# Mutating a minibinder against 6-carboxy-5,6,7,8-tetrahydropterin synthase

Target, the Macrococcus 6-carboxy-5,6,7,8-tetrahydropterin synthase or a domain of it: MTKFTDITAPQNFKIYDSCPLLKLKFEFNAHCRIFFTVDKYKDLSHHHYAFYLTVSSPINHMGLGVDFFEVEKIYTTYLAPKLNDQLLNHTLPEMNMTAENIAYWLWQQFEQYLPSDVDIETLELFEAPTHSVILNRQIMNE

Starting design, a 63-residue minibinder: MELTEEEERVFAEKDEYFERFKEAGFTEPPPEEYRRFLEKNREIYLAAKKKLRRARRAARAAR

The two are predicted to dock like this:
């Protein structure tokens, strides 16, 4: 077992003032109907999604930014119940269940739940391993 | 750039909701009152965030 001996608190907990980028990955499986026209659609069952959330967070006097655990709890408590094993057409707003619209919804959900000093920089949603939709603040008009 | 009184109130109230959710361990959905608060104040909140981002960037550029 590793013994943590001969360690004292540093005199300087923080060594820079800029806001680093912090990146988190989330995954979910869901069902949805996607429309190409009013009368043409496809149904996806047990479809796998992955997304990356990148945030800018100020560092406090201890050298700490936003707590990754808190961001993960926001996801599992407020977002995941609408996503995991859900029919998205029933749980998400009235919209086409495209990767573009789902990414927009994810961005807005995190924006409302994250603390006010944390800024979302990008959100990248993969609806397949080979391609993604990327949102940033310029695209979101924020 | 300075926040208006309204922007300051909206920021403070949102942070108060966040601290309440954090103290609860993020164990339940946000109450309906919070959702109405955000819906009513979304533009003010985003405007305030933009001002604070500009202020941070201006401060860094001045170094």
């Amino acid at each position: 077992m590793t013994k943590f001996t001969d360690i004292t608190a540093p005199q300087n907990f923080k060594i820079y003032d800029s806001c680093p980028l912090l990146k988190l990955k989330f995954e979910f499986n869901a069902h949805c109907r996607i429309f190409f026209t009013v009368d043409k659609y496809k149904d996806l069952s047990h479809h796998h999604y992955a997304f990356y959330l990148t945030v800018s967070s100020p560092i406090n006097h201890m050298g700490l930014g936003v707590d990754f655990f808190e961001v993960e709890k926001i996801y599992t408590t407020y977002l995941a119940p609408k996503l995991n094993d859900q029919l998205l057409n029933h749980t998400l707003p009235e919209m086409n269940m495209t990767a573009e619209n789902i990414a927009y919804w994810l961005w807005q959900q995190f924006e409302q739940y994250l603390p006010s000093d944390v800024d979302i920089e990008t959100l990248e949603l993969f609806e397949a391993p080979t391609h993604s939709v990327i949102l940033n603040r310029q695209i979101m008009n924020e | 750039m300075e926040l208006t009184e309204e922007e300051e109130r909206v920021f403070a109230e949102k942070d108060e909701y966040f601290e309440r959710f954090k103290e609860a361990g993020f164990t339940e959905p946000p109450p309906e009152e919070y959702r109405r608060f955000l819906e009513k104040n979304r533009e003010i909140y985003l405007a305030a965030k933009k001002k604070l981002r500009r202020a941070r960037r201006a401060a860094r550029a001045a170094r």

The site combined two helical stretches of the target, E70 to Y78 and E111 to Y113, with the loop from L114 to V118 and a mostly acidic patch around D119 and E142. The binder had two helices joined by a loop. Its first helix reached the target's loop and E70, while its F26 lay against target E70, K73, I74 and Y78. Its second helix ran past target Y113 and Q112 and brought lysine and arginine side chains to the acidic patch.

All structures and outcomes here were computed from models of the interface, not measured. Each mutant was built from and compared with the reference, meaning the best design up to that point.

## Y to H at position 17

This mutant was predicted to bind worse than the starting design, which remained the reference. Neither side chain made steady contact with the target from this spot in the first helix. Elsewhere, binder F21 gained packing against target T77 and Y78, while binder D15 lost its hydrogen bond to the target's S116 backbone. These shifts offered no clear explanation.

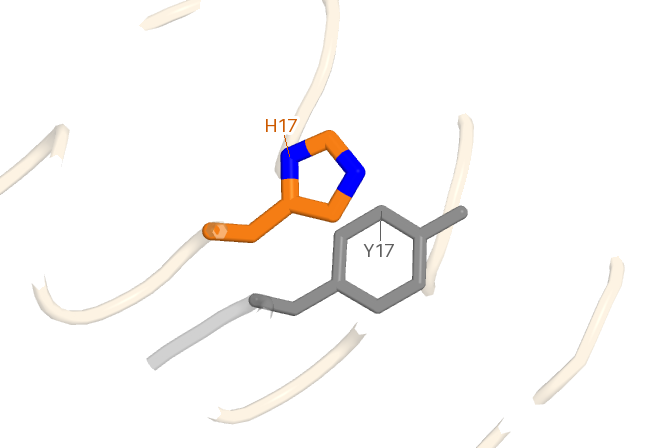
Y to H at position 17, with the old side chain gray and the new one orange; target residues, blue in the close-ups, are too distant to appear here. Only one of the repeated predictions is pictured each time, with dashes for its possible hydrogen bonds; only those that persist from model to model count as bonds in the text.

## D to N at position 15

Predicted binding was essentially unchanged, and the mutation was set aside. The aspartate, in the first helix, had hydrogen-bonded to both the side chain and the backbone of target S116. Asparagine kept only the side-chain bond, which suggested that neither the negative charge nor the backbone bond was essential.

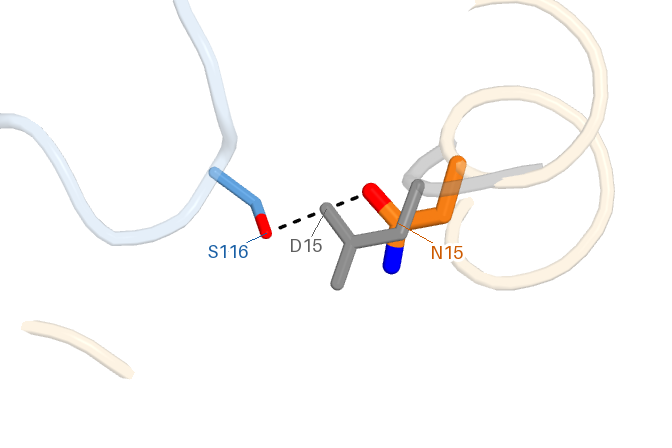
D to N at position 15, beside target S116.

## K to R at position 14, D to N at position 15, F to Y at position 18 and P to A at position 31

Together these gave a large predicted gain, and the mutant became the reference. Binder Y18 kept the phenylalanine's packing against target P115, and its added hydroxyl allowed a hydrogen bond to target E70. In the second helix, A31 formed a backbone hydrogen bond to target Y78, where proline, which lacks a backbone NH, had made no lasting contact. Binder R14 still bonded to the target's L114 backbone, though the lysine's contacts with target Q112 were gone, and N15 bonded to target S116.

Binder F21 also settled against target T77 and Y78. The new bonds at positions 18 and 31 were plausible contributors, but no single mutation could be credited.

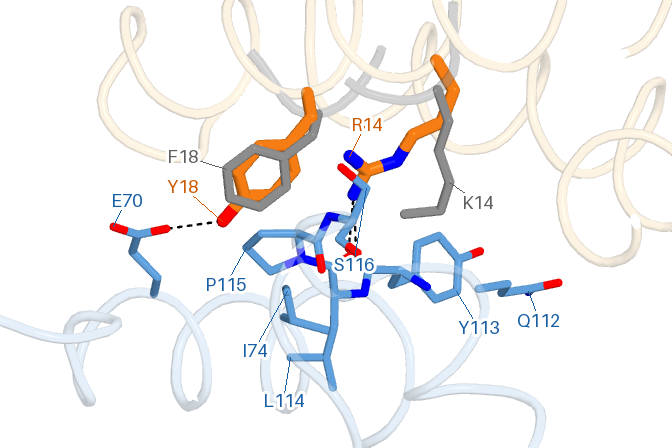
K to R at position 14 and F to Y at position 18, with target E70, I74 and Q112 through S116.

## A to E at position 31

The mutant was expected to be a much weaker binder, so alanine stayed. Glutamate preserved the backbone bond to target Y78 and added packing against target T77 and Y78. One possible cost was pressing a carboxylate against uncharged residues, where it would shed water without finding a positive partner.

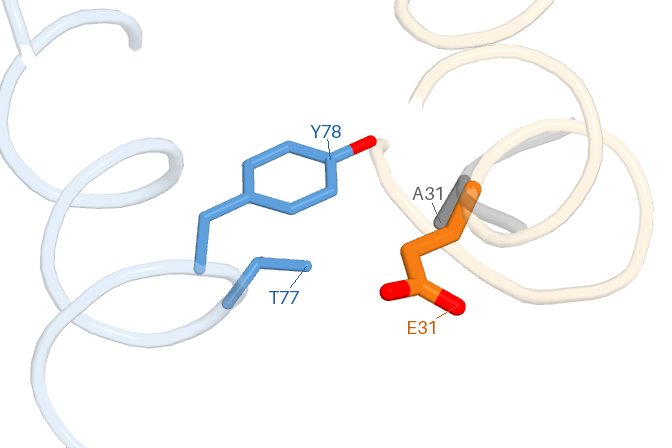
A to E at position 31, next to target T77 and Y78.

## Y to H at position 17, in the four-mutation background

This time the mutation was predicted to bind better, and it was carried forward. Position 17 still had no steady contact with the target, and binder R42 lost a hydrogen bond to target Q112, so the contacts did not explain the improvement. The reversal suggested an indirect effect that depended on the rest of the binder's sequence.

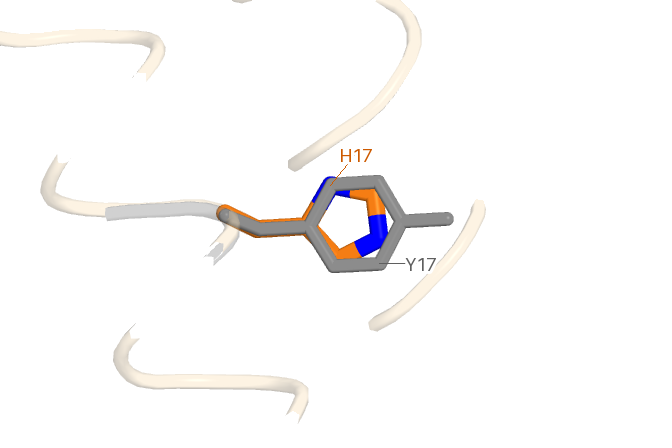
Y to H at position 17, with no target residue near enough to be drawn.

## P to E at position 30

There was little predicted change, and the reference kept its proline. Neither residue engaged the target steadily from the beginning of the second helix, although binder R42 regained its bond to target Q112. Unlike at position 31, glutamate was tolerated here, perhaps because it stayed clear of the interface.

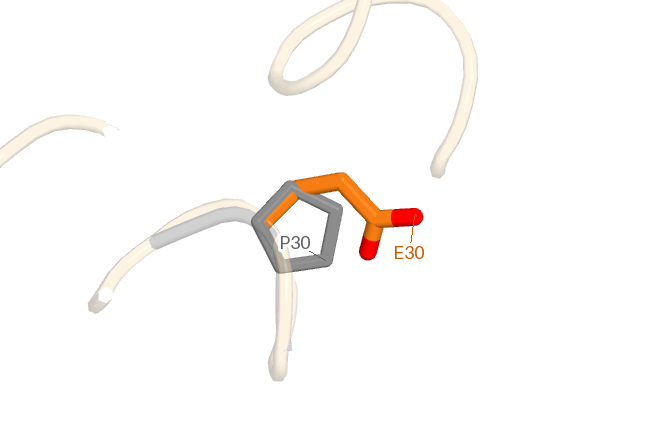
P to E at position 30, with no target residue within drawing range.

## F to L at position 21, K to E at position 22, L to F at position 38 and Y to E at position 45

The result was a large predicted loss, and all four were dropped. Reversing the charge at position 22 replaced a salt bridge to target E70 with a likely repulsion. Next to it, the smaller L21 reached target Y78 but no longer T77. On the second helix, F38 kept target Q112 but lost Y113, and E45 only grazed the Q112 against which tyrosine had rested. Both charge repulsion and thinner packing may have contributed.

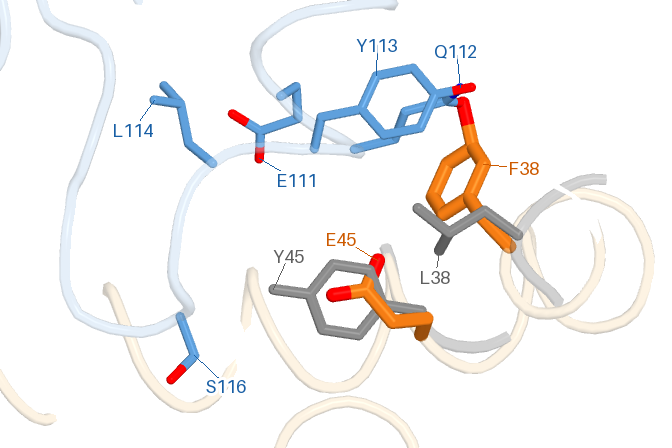
L to F at position 38 and Y to E at position 45, with target E111 through L114 and S116.

## F to S at position 26

Serine in the binder's loop was predicted to weaken binding and was not kept. The phenylalanine ring had lain across target F69, E70 and K73. Serine instead touched and hydrogen-bonded to target T77, and binder F21 picked up target K73 and I74 in the altered pose. A small polar group apparently could not replace the ring's broad nonpolar surface.

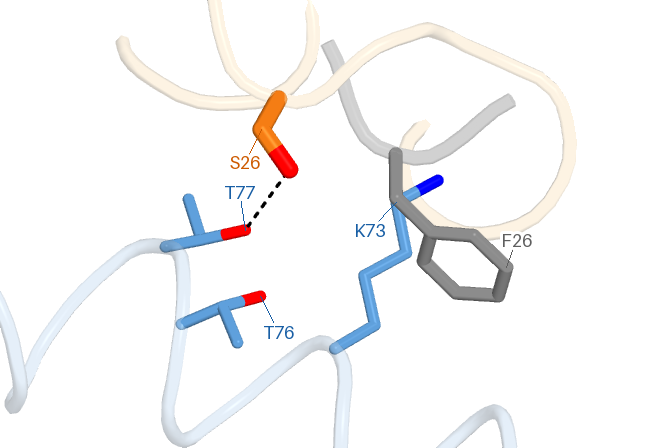
F to S at position 26, with the old binder laid onto the new pose near target K73, T76 and T77.

## R to E at position 57

This charge reversal left predicted binding about level, and arginine was retained. Near the end of the second helix, R57 had formed salt bridges with target D119 and E121 while sitting close to the positive target R137. Glutamate paired with R137 instead, and binder R53 gained a bridge to target D119. This mixed patch seemed to offer a partner for either charge.

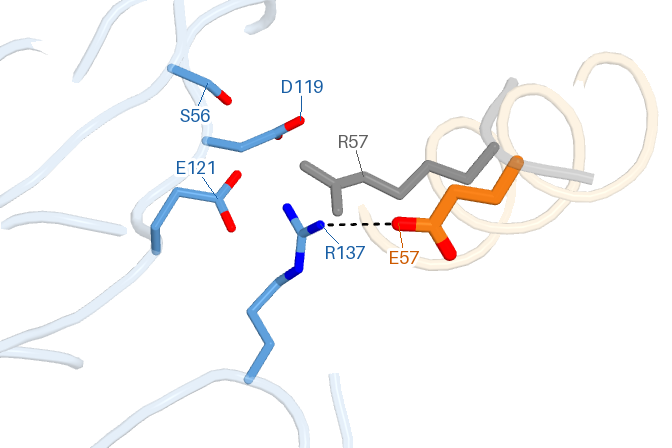
R to E at position 57, among target S56, D119, E121 and R137.

## F to Y at position 11, F to N at position 26, R to I at position 53 and R to K at position 54

The combination was expected to be a weaker binder and was discarded. Binder Y11 added a hydrogen bond to target S116, while N26 exchanged the aromatic packing for hydrogen bonds to target T76 and T77. I53 still touched target D119 but could not form the arginine's salt bridges to target E111 and E142, and K54 lost the bond to the target's N141 backbone. Position 26 echoed the serine mutant, though its share of the loss could not be separated.

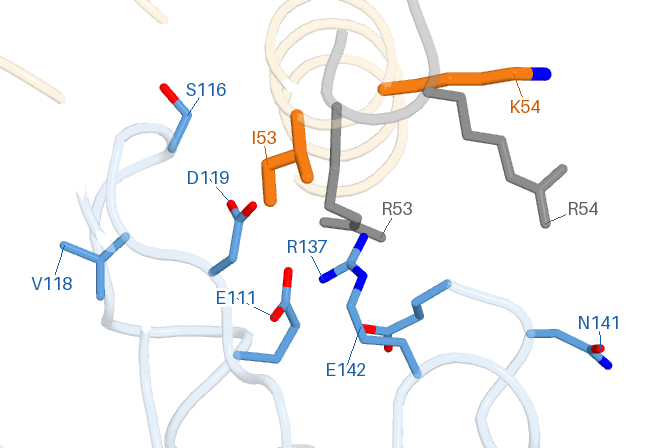
R to I at position 53 and R to K at position 54, with target residues including E111, D119, R137, N141 and E142.

## Y to F at position 18, Y to R at position 34, Y to E at position 45 and L to F at position 46

This mutant was predicted to bind far worse, and the reference stood. It could not be placed reliably on the target, so its contacts were unknown. In the reference, Y18 had bonded to target E70, Y34 had leaned on target Y78 and Y113, and Y45 and L46 had covered target Q112. Disturbing so much of the binding face at once may have been the cause.

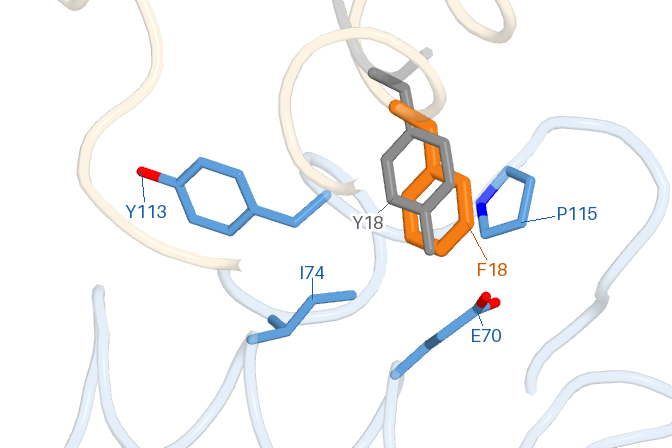
Y to F at position 18, with target E70, I74, Y113 and P115.

## L to H at position 46

A predicted loss followed, so leucine stayed. From the middle of the second helix, it had packed against target E111 and Q112. Histidine kept E111 but traded Q112 for packing and a hydrogen bond with target E142, and binder Y45 also lost its hold on Q112. Nonpolar cover over this target helix appeared to be worth more than the new polar contact.

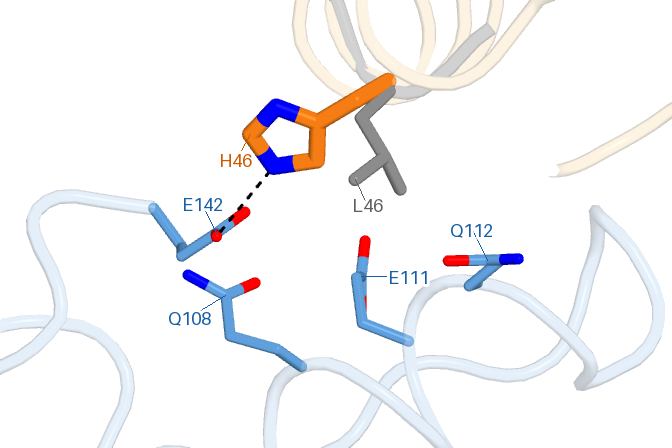
L to H at position 46, near target Q108, E111, Q112 and E142.

## R to A at position 14, F to I at position 21, R to N at position 42 and R to Y at position 54

These mutations were expected to make a far weaker binder, and none was adopted. R14 had hydrogen-bonded to the target backbone at Q112, Y113 and L114, a role suited to arginine's spread of donors and impossible for alanine's methyl group. I21 scarcely reached target Y78, where phenylalanine had covered both T77 and Y78. Y54 lost the bond to the target's N141 backbone, and position 42 stayed at the fringe of target Q112. The changes at 14 and 21 were reasonable suspects, but neither was tested alone.

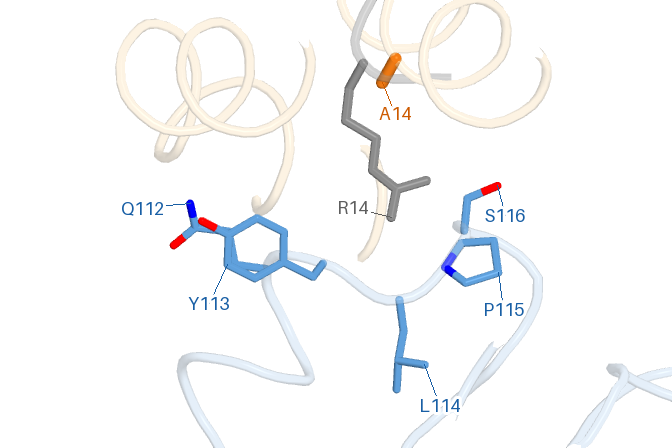
R to A at position 14, facing target Q112 through S116.

## F to L at position 11, R to F at position 54, R to K at position 56 and R to D at position 57

Binding was predicted to worsen, leaving the reference in place. L11 kept little of the ring's contact with target S116, and F54 gave up the bond to the target's N141 backbone. K56 preserved the salt bridge to target D119, while D57 switched from target D119 and E121 to R137. Binder R14 also lost its bond to the target's L114 backbone. The cost may have been spread over several positions.

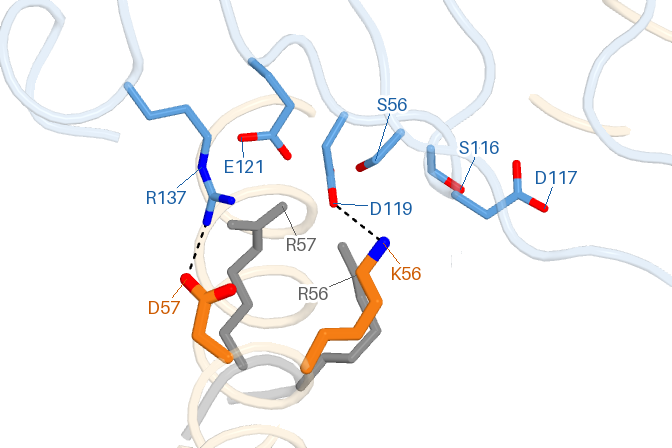
R to D at position 57 and R to K at position 56, with target residues including D119, E121 and R137.

## Y to H at position 18

The mutant was predicted to bind about as well as the reference, which kept tyrosine. Histidine reproduced both the hydrogen bond to target E70 and the packing against target P115. It also bonded to the target's Y113 backbone, as binder Y34 ceased to. Either polar ring seemed able to fill this role.

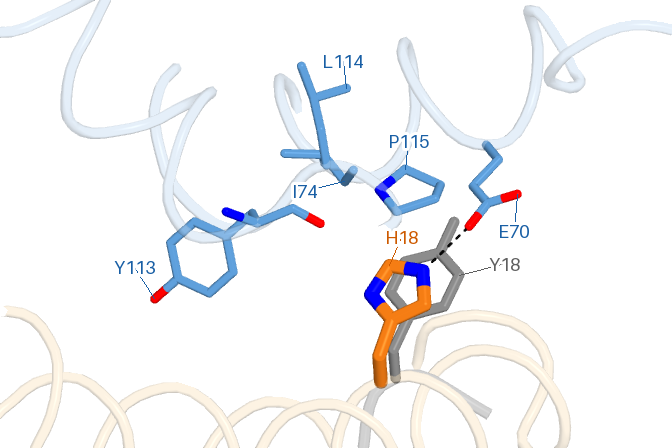
Y to H at position 18, with target E70, I74, Y113, L114 and P115.

## Y to L at position 34

Leucine brought a predicted gain, and this mutant became the reference. The tyrosine, early in the second helix, had packed against target Y78 and Y113 and hydrogen-bonded to the Y113 backbone. Leucine kept only the packing against Y113. The contacts alone did not account for the gain, though a compact nonpolar side chain may have fitted more easily beside that aromatic ring.

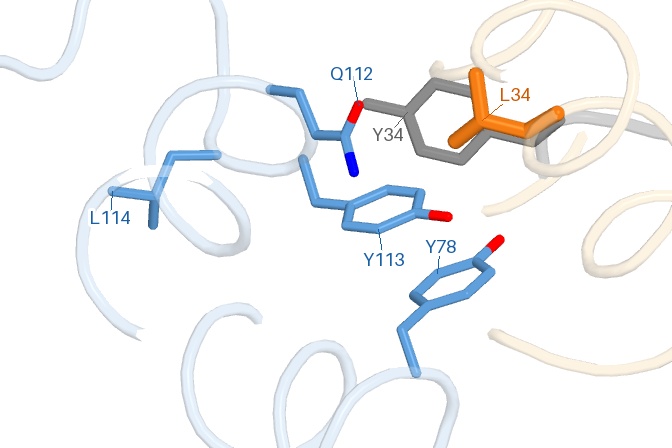
Y to L at position 34, beside target Y78, Q112, Y113 and L114.

## F to H at position 26, A to L at position 31, Y to F at position 45 and R to K at position 53

The predicted loss was large, and the set was rejected. H26 touched target K73 but no longer F69 or E70. L31 pressed against target T77 and Y78, as glutamate had. F45 kept its contact with target Q112, and K53 kept the salt bridges to target E111 and E142. The earlier single mutants pointed toward positions 26 and 31, and raised the possibility that bulk at 31 mattered whatever its charge.

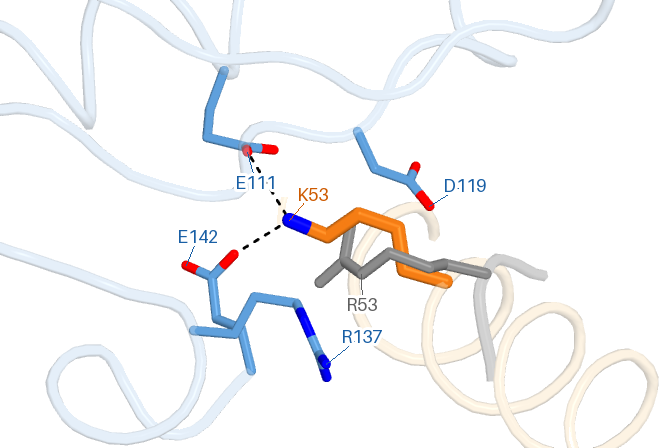
R to K at position 53, among target E111, D119, R137 and E142.

## N to G at position 15

Removing this side chain made no appreciable difference to predicted binding, and asparagine remained. Glycine lost the hydrogen bond to target S116 and made no lasting contact in its place. As with the earlier change from aspartate, bonding to S116 from this position appeared dispensable.

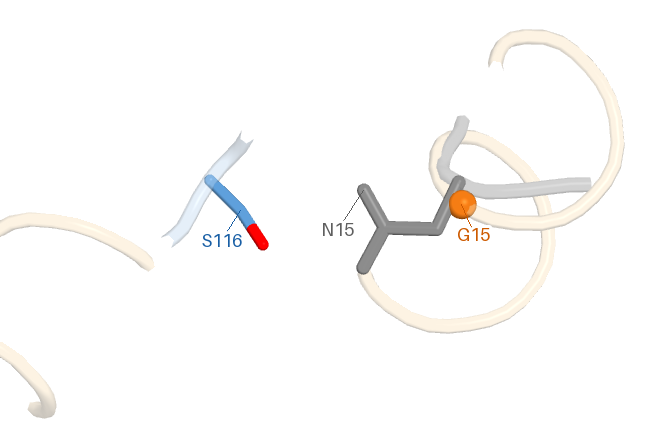
N to G at position 15, beside target S116.

## The final design and what the target wants

The best design overall was the mutant that introduced L34: MELTEEEERVFAERNEHYERFKEAGFTEPPAEELRRFLEKNREIYLAAKKKLRRARRAARAAR

It carried K to R at position 14, D to N at position 15, Y to H at position 17, F to Y at position 18, P to A at position 31 and Y to L at position 34. It was predicted to bind far better than the starting design, and its interface was modelled with confidence.

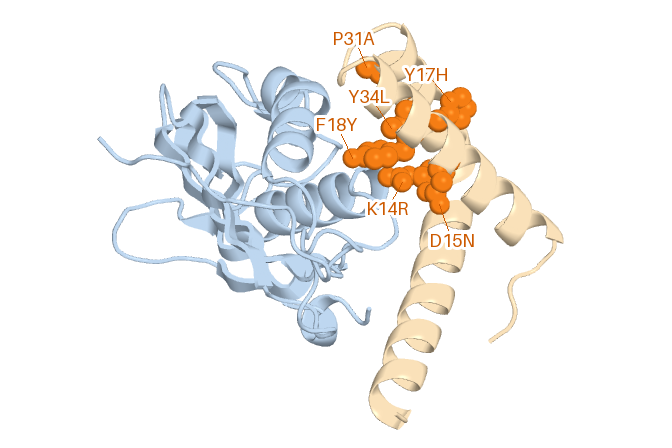
The whole final complex, with the target pale blue, the binder pale orange and the side chains that differ from the start as orange spheres.

Along the target's F69 to Y78 stretch, the predictions favored phenylalanine at binder position 26 and a small alanine at 31. Over target E111 to Y113, they favored leucines at 34 and 46. Position 18 suited a polar ring, tyrosine or histidine, able to reach both target E70 and P115. Histidine at 17 helped only once other mutations were in place.

With less certainty, because the evidence came from combined mutations, the predictions also favored arginine at 14 against the target backbone, aromatic rings at 21 and 45, and positive charges at 22 and 53 facing the target's glutamates. Binder positions 15, 30 and 57 tolerated the single changes tried. The predictions argued against a bulky residue at 31, an acid facing target E70, and trading nonpolar packing at 26 or 46 for a new hydrogen bond.